Side-chain replacements in a nanobody against a Strongyloididae SAM domain-containing protein

A loop tyrosine stands out in the target site on this SAM domain-containing protein from Strongyloididae. Asparagines precede it, and nearby helices present a mixture of aliphatic and acidic side chains.

Target sequence: MSRPYKINFHRPMCFWNANEVEAWLKIKKPKLALRYSGIFINNYVTGRVLVDLTEADLAEIGVNNHEERQELLVEIKKGRLTSDLDEMMKLKDI

Starting nanobody (VHH) sequence: QVQLVETGGGLVQPGGSLRLSCTASGFSFSSPTMTWYRQAPGKQRELVAVIFGGGRLTNYTDSVRGRFTISRDNTKNMVYLQMNSLKPEDTAVYYCNVRHSTSWGQGTQVTVSS

The predicted pose of the binder on its target:
């Protein structure tokens, strides 16, 4: 039987599909996920989109609270930094 | 109240190009996120491309990435889908929509055939 969708945090964030983005948001910011995961799915926010989101983009799709937009942007930046560090570690092992 | 009119479809050979247009009206304001969907005979309607209101941020389903380009002209309330390198599997009725709207236009038929 199929399993619940599983995040691969070892993949760079920009390659995540929309379900992986939703799962990440539920893990990192569960209260924001309750409010906004539907908006993310409905606007097809995959990892490619996620890493390029601006505060203006978040407001456009319906994240109307400045502090929540900043929380989301901080988490996105942290996820990009984690992905970049993992890639650097792989290159170091070559 | 929301009205969506798709144009630009047609019959084209594999490898060809078409440009679809969507005129949207009946919303009172800002440039909402717009999408293109398609529905092939006997299949579910599927998302093709999305463009955010500012026109900068876009996304595509994997099967069209690199071949299709979504764009918009907010001064004319138009959204476009440039379709290059068309394949028979792109044959479908194409629809535009405002995200979350339940209103649909009649769509425009794209047929890719030898």
């Amino acid at each position: 039987m199929s399993r619940p969708y599983k995040i691969n945090f070892h993949r760079p964030m920009c390659f995540w599909n929309a379900n992986e983005v939703e799962a990440w948001l539920k893990i990192k910011k569960p209260k924001l996920a309750l409010r906004y995961s539907g908006i993310f799915i409905n606007n097809y926010v995959t990892g490619r989109v996620l890493v390029d989101l601006t505060e203006a983009d978040l407001a456009e799709i319906g994240v109307n609270n400045h502090e929540e937009r900043q929380e989301l942007l901080v988490e996105i930046k942290k996820g990009r930094l984690t992905s970049d560090l993992d890639e650097m570690m792989k290159l170091k092992d070559i | 109240q929301v009205q969506l009119v798709e144009t630009g479809g047609g019959l084209v050979q594999p490898g060809g190009s078409l440009r679809l247009s969507c005129t949207a009206s009946g919303f009172s304001f800002s440039s909402p996120t717009m999408t293109w969907y398609r529905q092939a005979p006997g299949k579910q309607r599927e998302l093709v491309a999305v463009i955010f209101g500012g026109g900068r941020l876009t996304n595509y389903t994997d099967s069209v990435r690199g071949r299709f380009t979504i764009s918009r002209d907010n001064t004319k309330n138009m959204v476009y889908l440039q379709m290059n390198s068309l394949k028979p599997e792109d044959t479908a009725v194409y629809y535009c929509n405002v995200r979350h709207s339940t209103s649909w236009g009649q769509g425009t038929q794209v047929t890719v055939s030898s």

All structures and effects on binding come from computation, not measurement. Numbering runs sequentially along each chain and follows no antibody scheme.

Initially, binder L47 and N59 rest against the tyrosine, target Y44. In CDR2, F52 and L57 cover target V49 and D57, and R56 forms a salt bridge with target D57. In CDR3, R99 and H100 engage target N42. Each mutant is made from and compared with the working design, the best sequence so far.

(1) T33I in CDR1 leaves predicted affinity about the same. Threonine only grazes target N43 and I61, whereas isoleucine lies against target E60 and I61. The added nonpolar contact brings no evident benefit, and T33 stays.

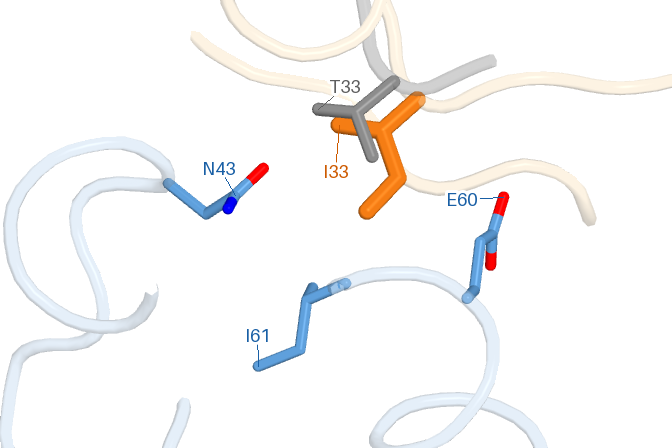
T33I beside target N43, E60 and I61, with the old side chain in gray, the new one in orange and target residues in blue. Here and below, any dashes link polar atoms that lie close in one sampled model; a bond that most other predictions lack is treated as absent in the text.

(2) Combining T33I with R99L in CDR3 is expected to hurt. The arginine hydrogen-bonds to the backbone of target I41 and N42, which a leucine side chain cannot do, but the mutant is too uncertainly placed to establish a cause. Since T33I alone is neutral, R99L or the pairing is probably responsible.

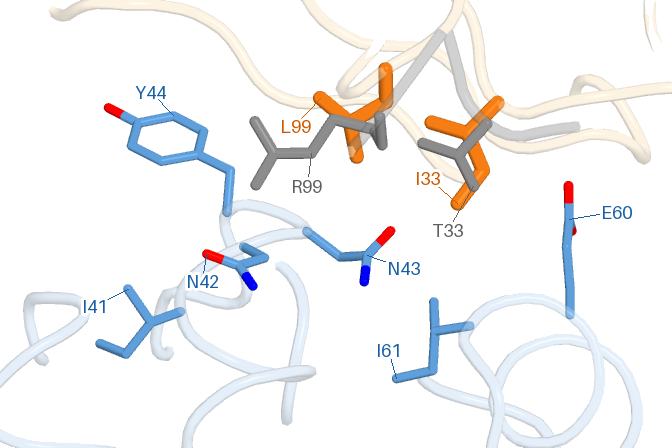
R99L and T33I with target I41, N42, N43, Y44, E60 and I61.

(3) With G54Y and R56K in CDR2, the modelled interface deteriorates. Binder G54 sits at the edge of target E60, while R56 bonds to the target D52 backbone and pairs with D57. The new contacts cannot be assigned reliably. Tyrosine may crowd the loop, or lysine may keep the charge without reproducing arginine's hydrogen bonding.

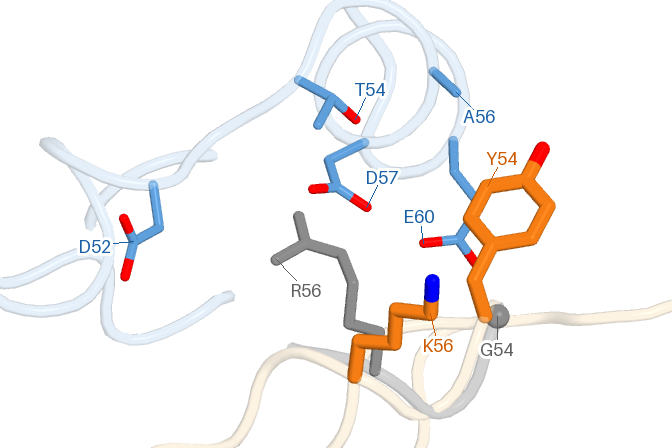
R56K and G54Y near target D52, D57 and E60.

(4) V50F in CDR2 is predicted to destabilize the complex. Valine lightly brushes target N43 and Y44, and no dependable arrangement emerges for phenylalanine. The space beside the target loop may be too small for a ring.

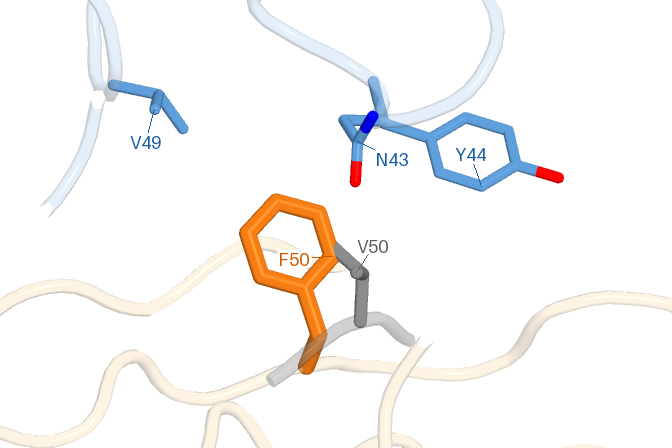
V50F alongside target N43, Y44 and V49.

(5) R99V and H100N together increase predicted affinity. Valine gives up arginine's bonds to the target backbone but still contacts target N42 and N43, and asparagine keeps the hydrogen bond to N42. Binder T33 now bonds to target N43, and binder T35 and Y37 engage target Y44, while G53 loses its bond to target E60 and N59 its packing against Y44. Smaller CDR3 side chains may let the nanobody settle differently. Both replacements enter the working design.

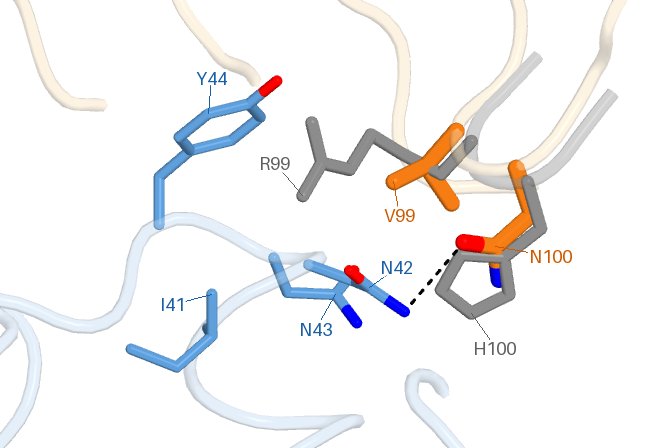
R99V and H100N with target I41, N42, N43 and Y44.

(6) On introducing P32R in CDR1 and G54S in CDR2, the modelled interface improves. Neither residue at position 32 makes lasting contact with the target. Where glycine only skims target E60, the S54 backbone hydrogen-bonds to it, and binder G53 regains its own backbone bond there. This suggests that the loop holds the glutamate better, although the replacements are not tested separately. Both are carried forward.

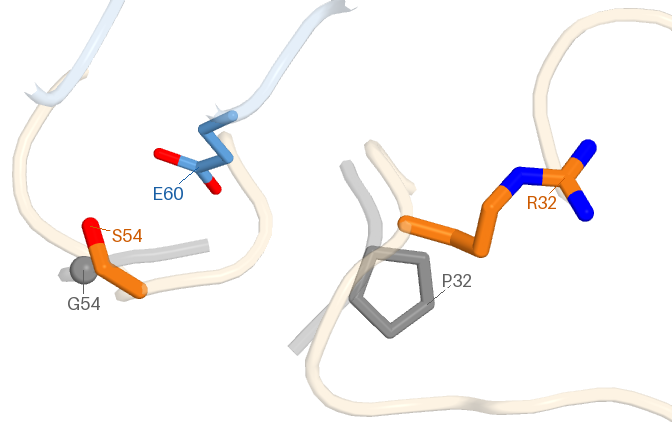
G54S and P32R, shown with target E60.

(7) Predicted affinity decreases sharply with T33Y and F52N. In the working design, T33 hydrogen-bonds to target N43, and F52 nestles among target N43, L53, D57, E60 and I61. The mutant's geometry is uncertain. Asparagine would probably underfill this partly hydrophobic patch, and tyrosine may be too large to stand in for threonine.

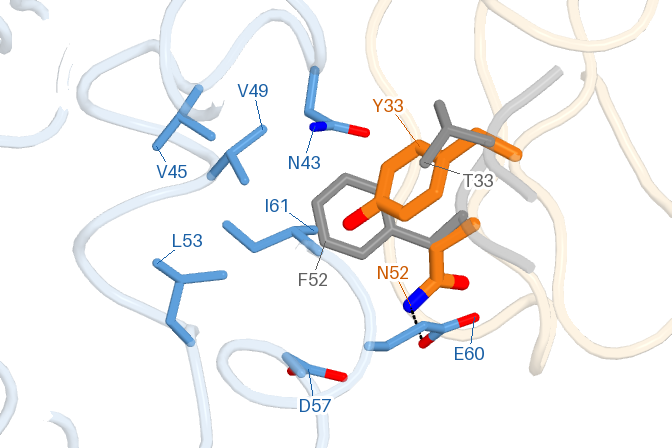
F52N and T33Y amid target N43, L53, D57, E60 and I61.

(8) N59L in CDR2 is expected to hurt considerably. The asparagine hydrogen-bonds to target T46 and the Y44 backbone while resting on V49. Leucine makes only glancing contact with these residues and target R48. Because the side chains are similar in size, the loss of the amide's hydrogen bonds is the likely cause.

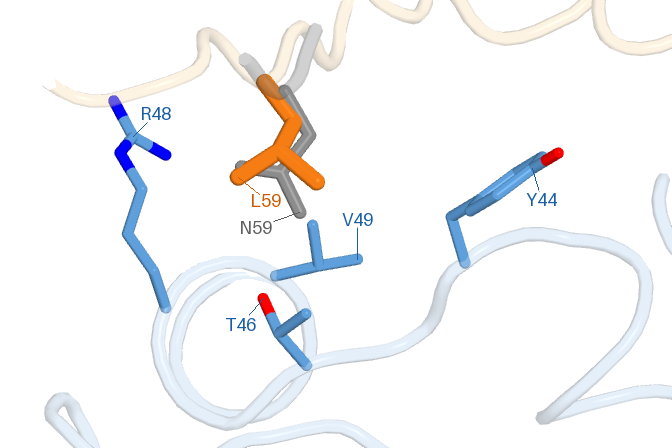
N59L beside target Y44, T46, R48 and V49.

(9) V50W with the reversion N100H is predicted to destabilize the complex strongly. Tryptophan keeps valine's contact with target Y44 and reaches T46, but binder N59 loses its bond to the Y44 backbone. Histidine touches target N42 without asparagine's hydrogen bond. Either replacement may contribute, though V50F also suggests that bulk is unwelcome at position 50.

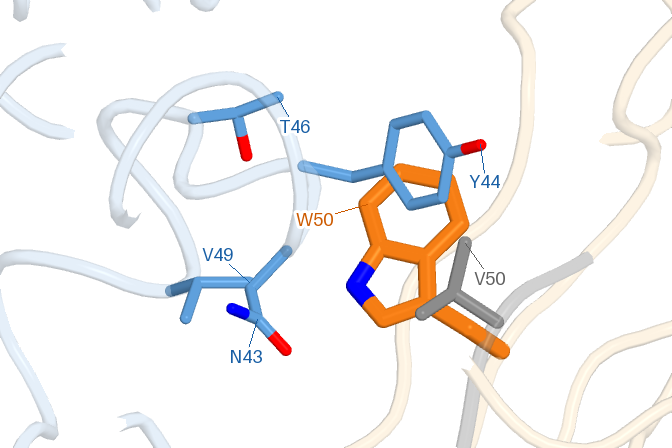
V50W with target N43, Y44, T46 and V49.

(10) Pairing T35Y with G53S decreases predicted affinity. Tyrosine exchanges threonine's contact with target Y44 for packing and a hydrogen bond at N43. Serine keeps glycine's backbone bond to target E60 and adds its hydroxyl. However, binder T33 switches from target N43 to E60, S54 loses its backbone bond to E60, and binder V50 leaves target Y44 as T61 meets it. The new bonds apparently fail to compensate for those displaced.

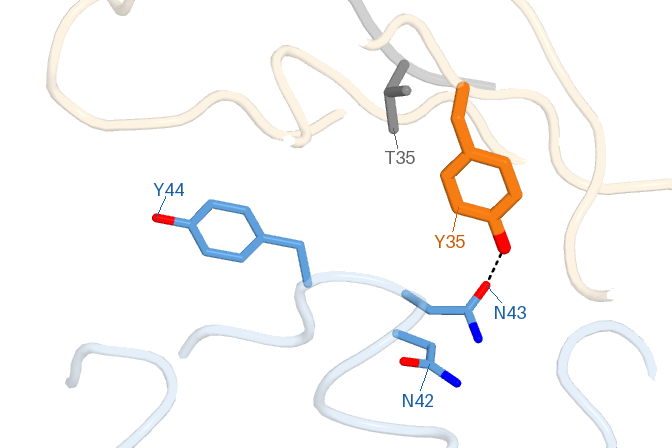
T35Y next to target N42, N43 and Y44.

(11) With F52W alone, the modelled interface deteriorates markedly. Tryptophan retains phenylalanine's neighbours, extends to target V45 and V49, and hydrogen-bonds to the target N43 backbone. Meanwhile, binder N59 loses its bond to the target Y44 backbone. The larger ring may win its contacts by disturbing the adjacent fit.

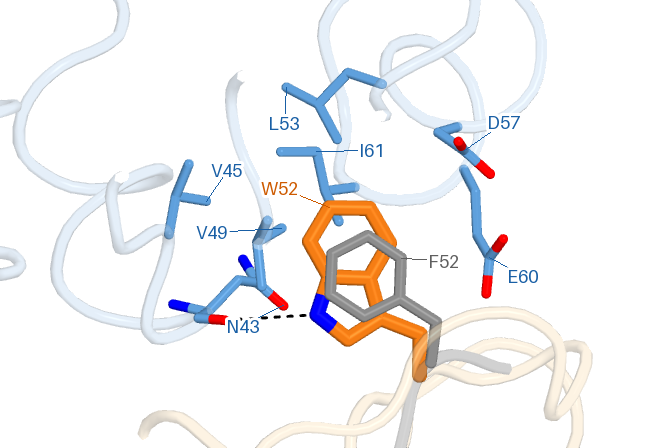
F52W among target N43, V45, V49, L53, D57, E60 and I61.

(12) L57G in CDR2 causes a large decrease in predicted affinity. Leucine lies against target D52 and D57 in the working design, and the mutant cannot be positioned with confidence. Glycine removes that side-chain surface and may also loosen the loop that carries binder R56 and N59.

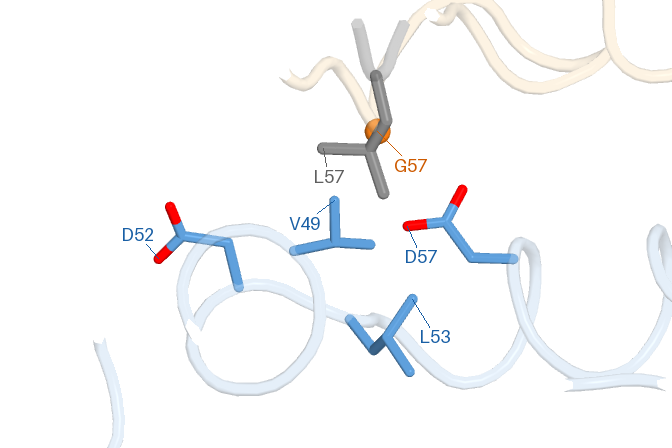
L57G near target V49, D52, L53 and D57.

(13) V99I and N100D leave the modelled interface about as favorable as before. Isoleucine rests on target N42, which valine now only brushes, and aspartate preserves asparagine's hydrogen bond to it. Binder S54 also gains a side-chain bond to target E60. These similarly shaped residues seem tolerated, but they are not adopted.

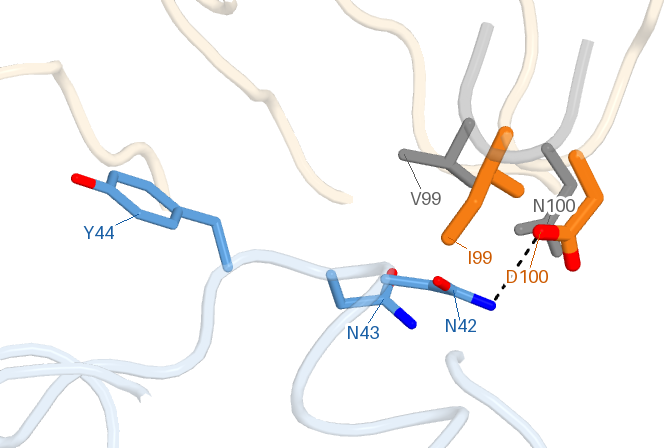
V99I and N100D with target N42, N43 and Y44.

(14) F52V plus T58R is expected to hurt. Of phenylalanine's contacts, valine keeps only target E60, while position 58 remains at the fringe of target V49. Binder R56 loses its bond to the target D52 backbone, although S54 gains one to target E60 and L57 reaches V49. Lost ring packing is a plausible cause, but a role for T58R cannot be excluded.

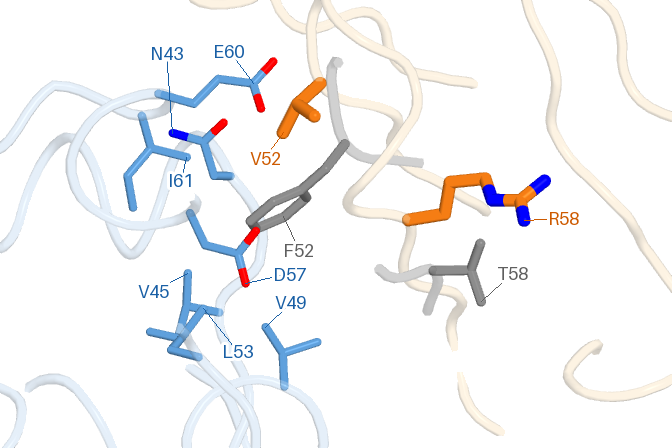
F52V and T58R with target N43, V49, L53, D57, E60 and I61.

(15) Together, F52H and V99N are predicted to destabilize the complex severely. Histidine hydrogen-bonds to the target N43 backbone but forfeits phenylalanine's broad packing, including that on target L53 and I61. Asparagine also bonds to target N43, where valine makes only light contact. The polar gains seem a poor exchange for hydrophobic burial, though neither replacement is isolated.

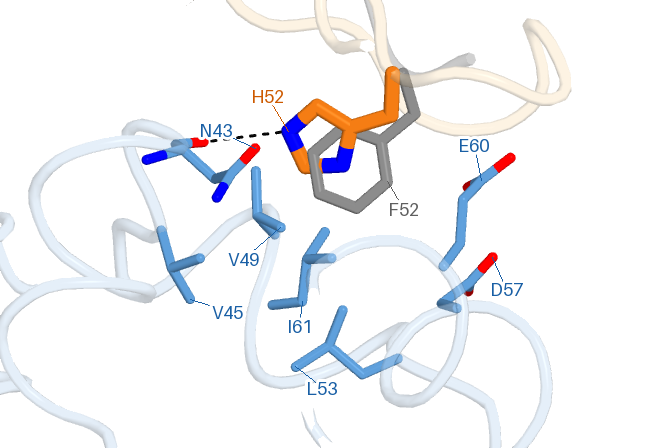
F52H beside target N43, L53, D57, E60 and I61.

(16) L57I is predicted to stabilize the complex. Isoleucine keeps the contact with target D57 and trades D52 for V49, while the binder S54 side chain gains a hydrogen bond to target E60. Branching closer to the backbone may present its hydrocarbon to a more suitable, nonpolar partner. The replacement joins the working design.

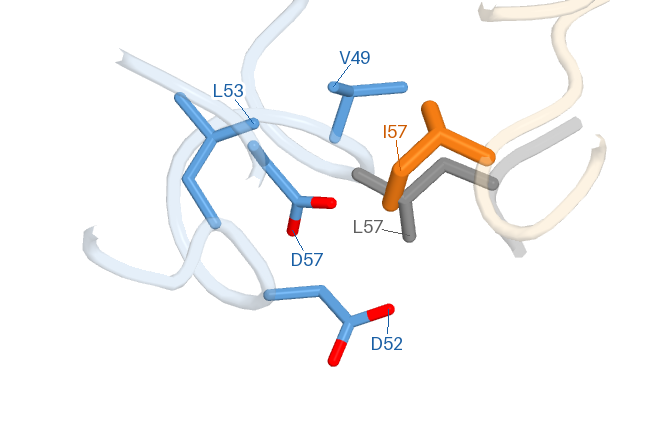
L57I near target V49, D52, L53 and D57.

(17) With V50A and F52W, predicted affinity decreases steeply. Alanine still touches target Y44, and tryptophan again spreads to target V45 and V49 and bonds to the N43 backbone. Binder T35 and Y37 gain contacts with target Y44, but R56 loses its salt bridge to target D52, and T33 and N59 lose packing on target N43 and Y44, respectively. Trimming position 50 apparently does not accommodate the larger ring.

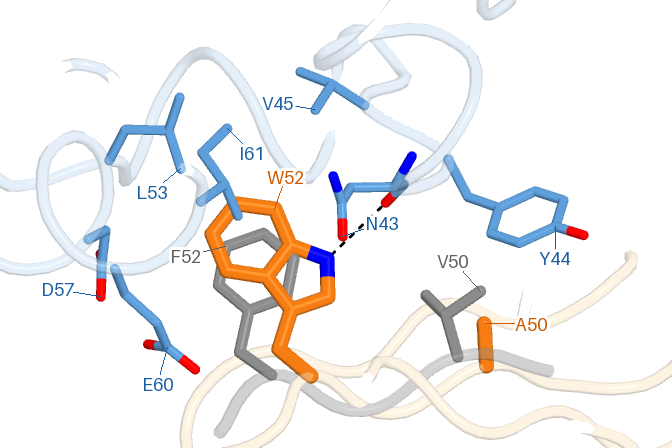
F52W and V50A with target N43, Y44, V45, L53, D57, E60 and I61.

The best design overall is mutant 16, which carries P32R, G54S, L57I, R99V and H100N. Its interface is modelled with confidence and improves greatly on that of the starting nanobody.

Final sequence: QVQLVETGGGLVQPGGSLRLSCTASGFSFSSRTMTWYRQAPGKQRELVAVIFGSGRITNYTDSVRGRFTISRDNTKNMVYLQMNSLKPEDTAVYYCNVVNSTSWGQGTQVTVSS

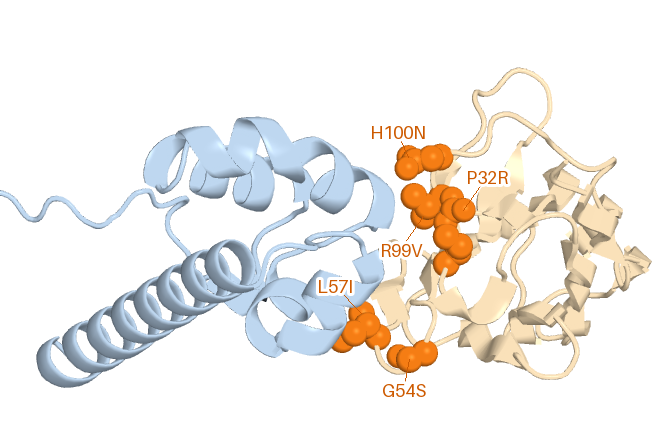
The whole final complex, with the target in pale blue, the binder in pale orange and side chains that differ from the start as orange spheres.

The predictions favor a binder whose CDR2 carries most of the interface. Phenylalanine suits position 52, against target N43, L53, D57 and I61, and every mutant with a larger, smaller or more polar residue there fares worse. Position 59 calls for an amide that bonds to target T46 and the Y44 backbone, and position 57 for an aliphatic side chain, preferably isoleucine, against target V49. The target's acids are met by binder R56, which pairs with D52 and D57, and by binder G53 and S54, which hydrogen-bond to E60.

Around target N42, N43 and Y44, the predictions favor compact binder residues: threonine at 33, valine at 50, valine or isoleucine at 99, and asparagine or aspartate at 100. They argue against aromatic bulk at 50, tryptophan at 52, glycine at 57 and leucine at 59, and they advise caution with added contacts that displace existing hydrogen bonds.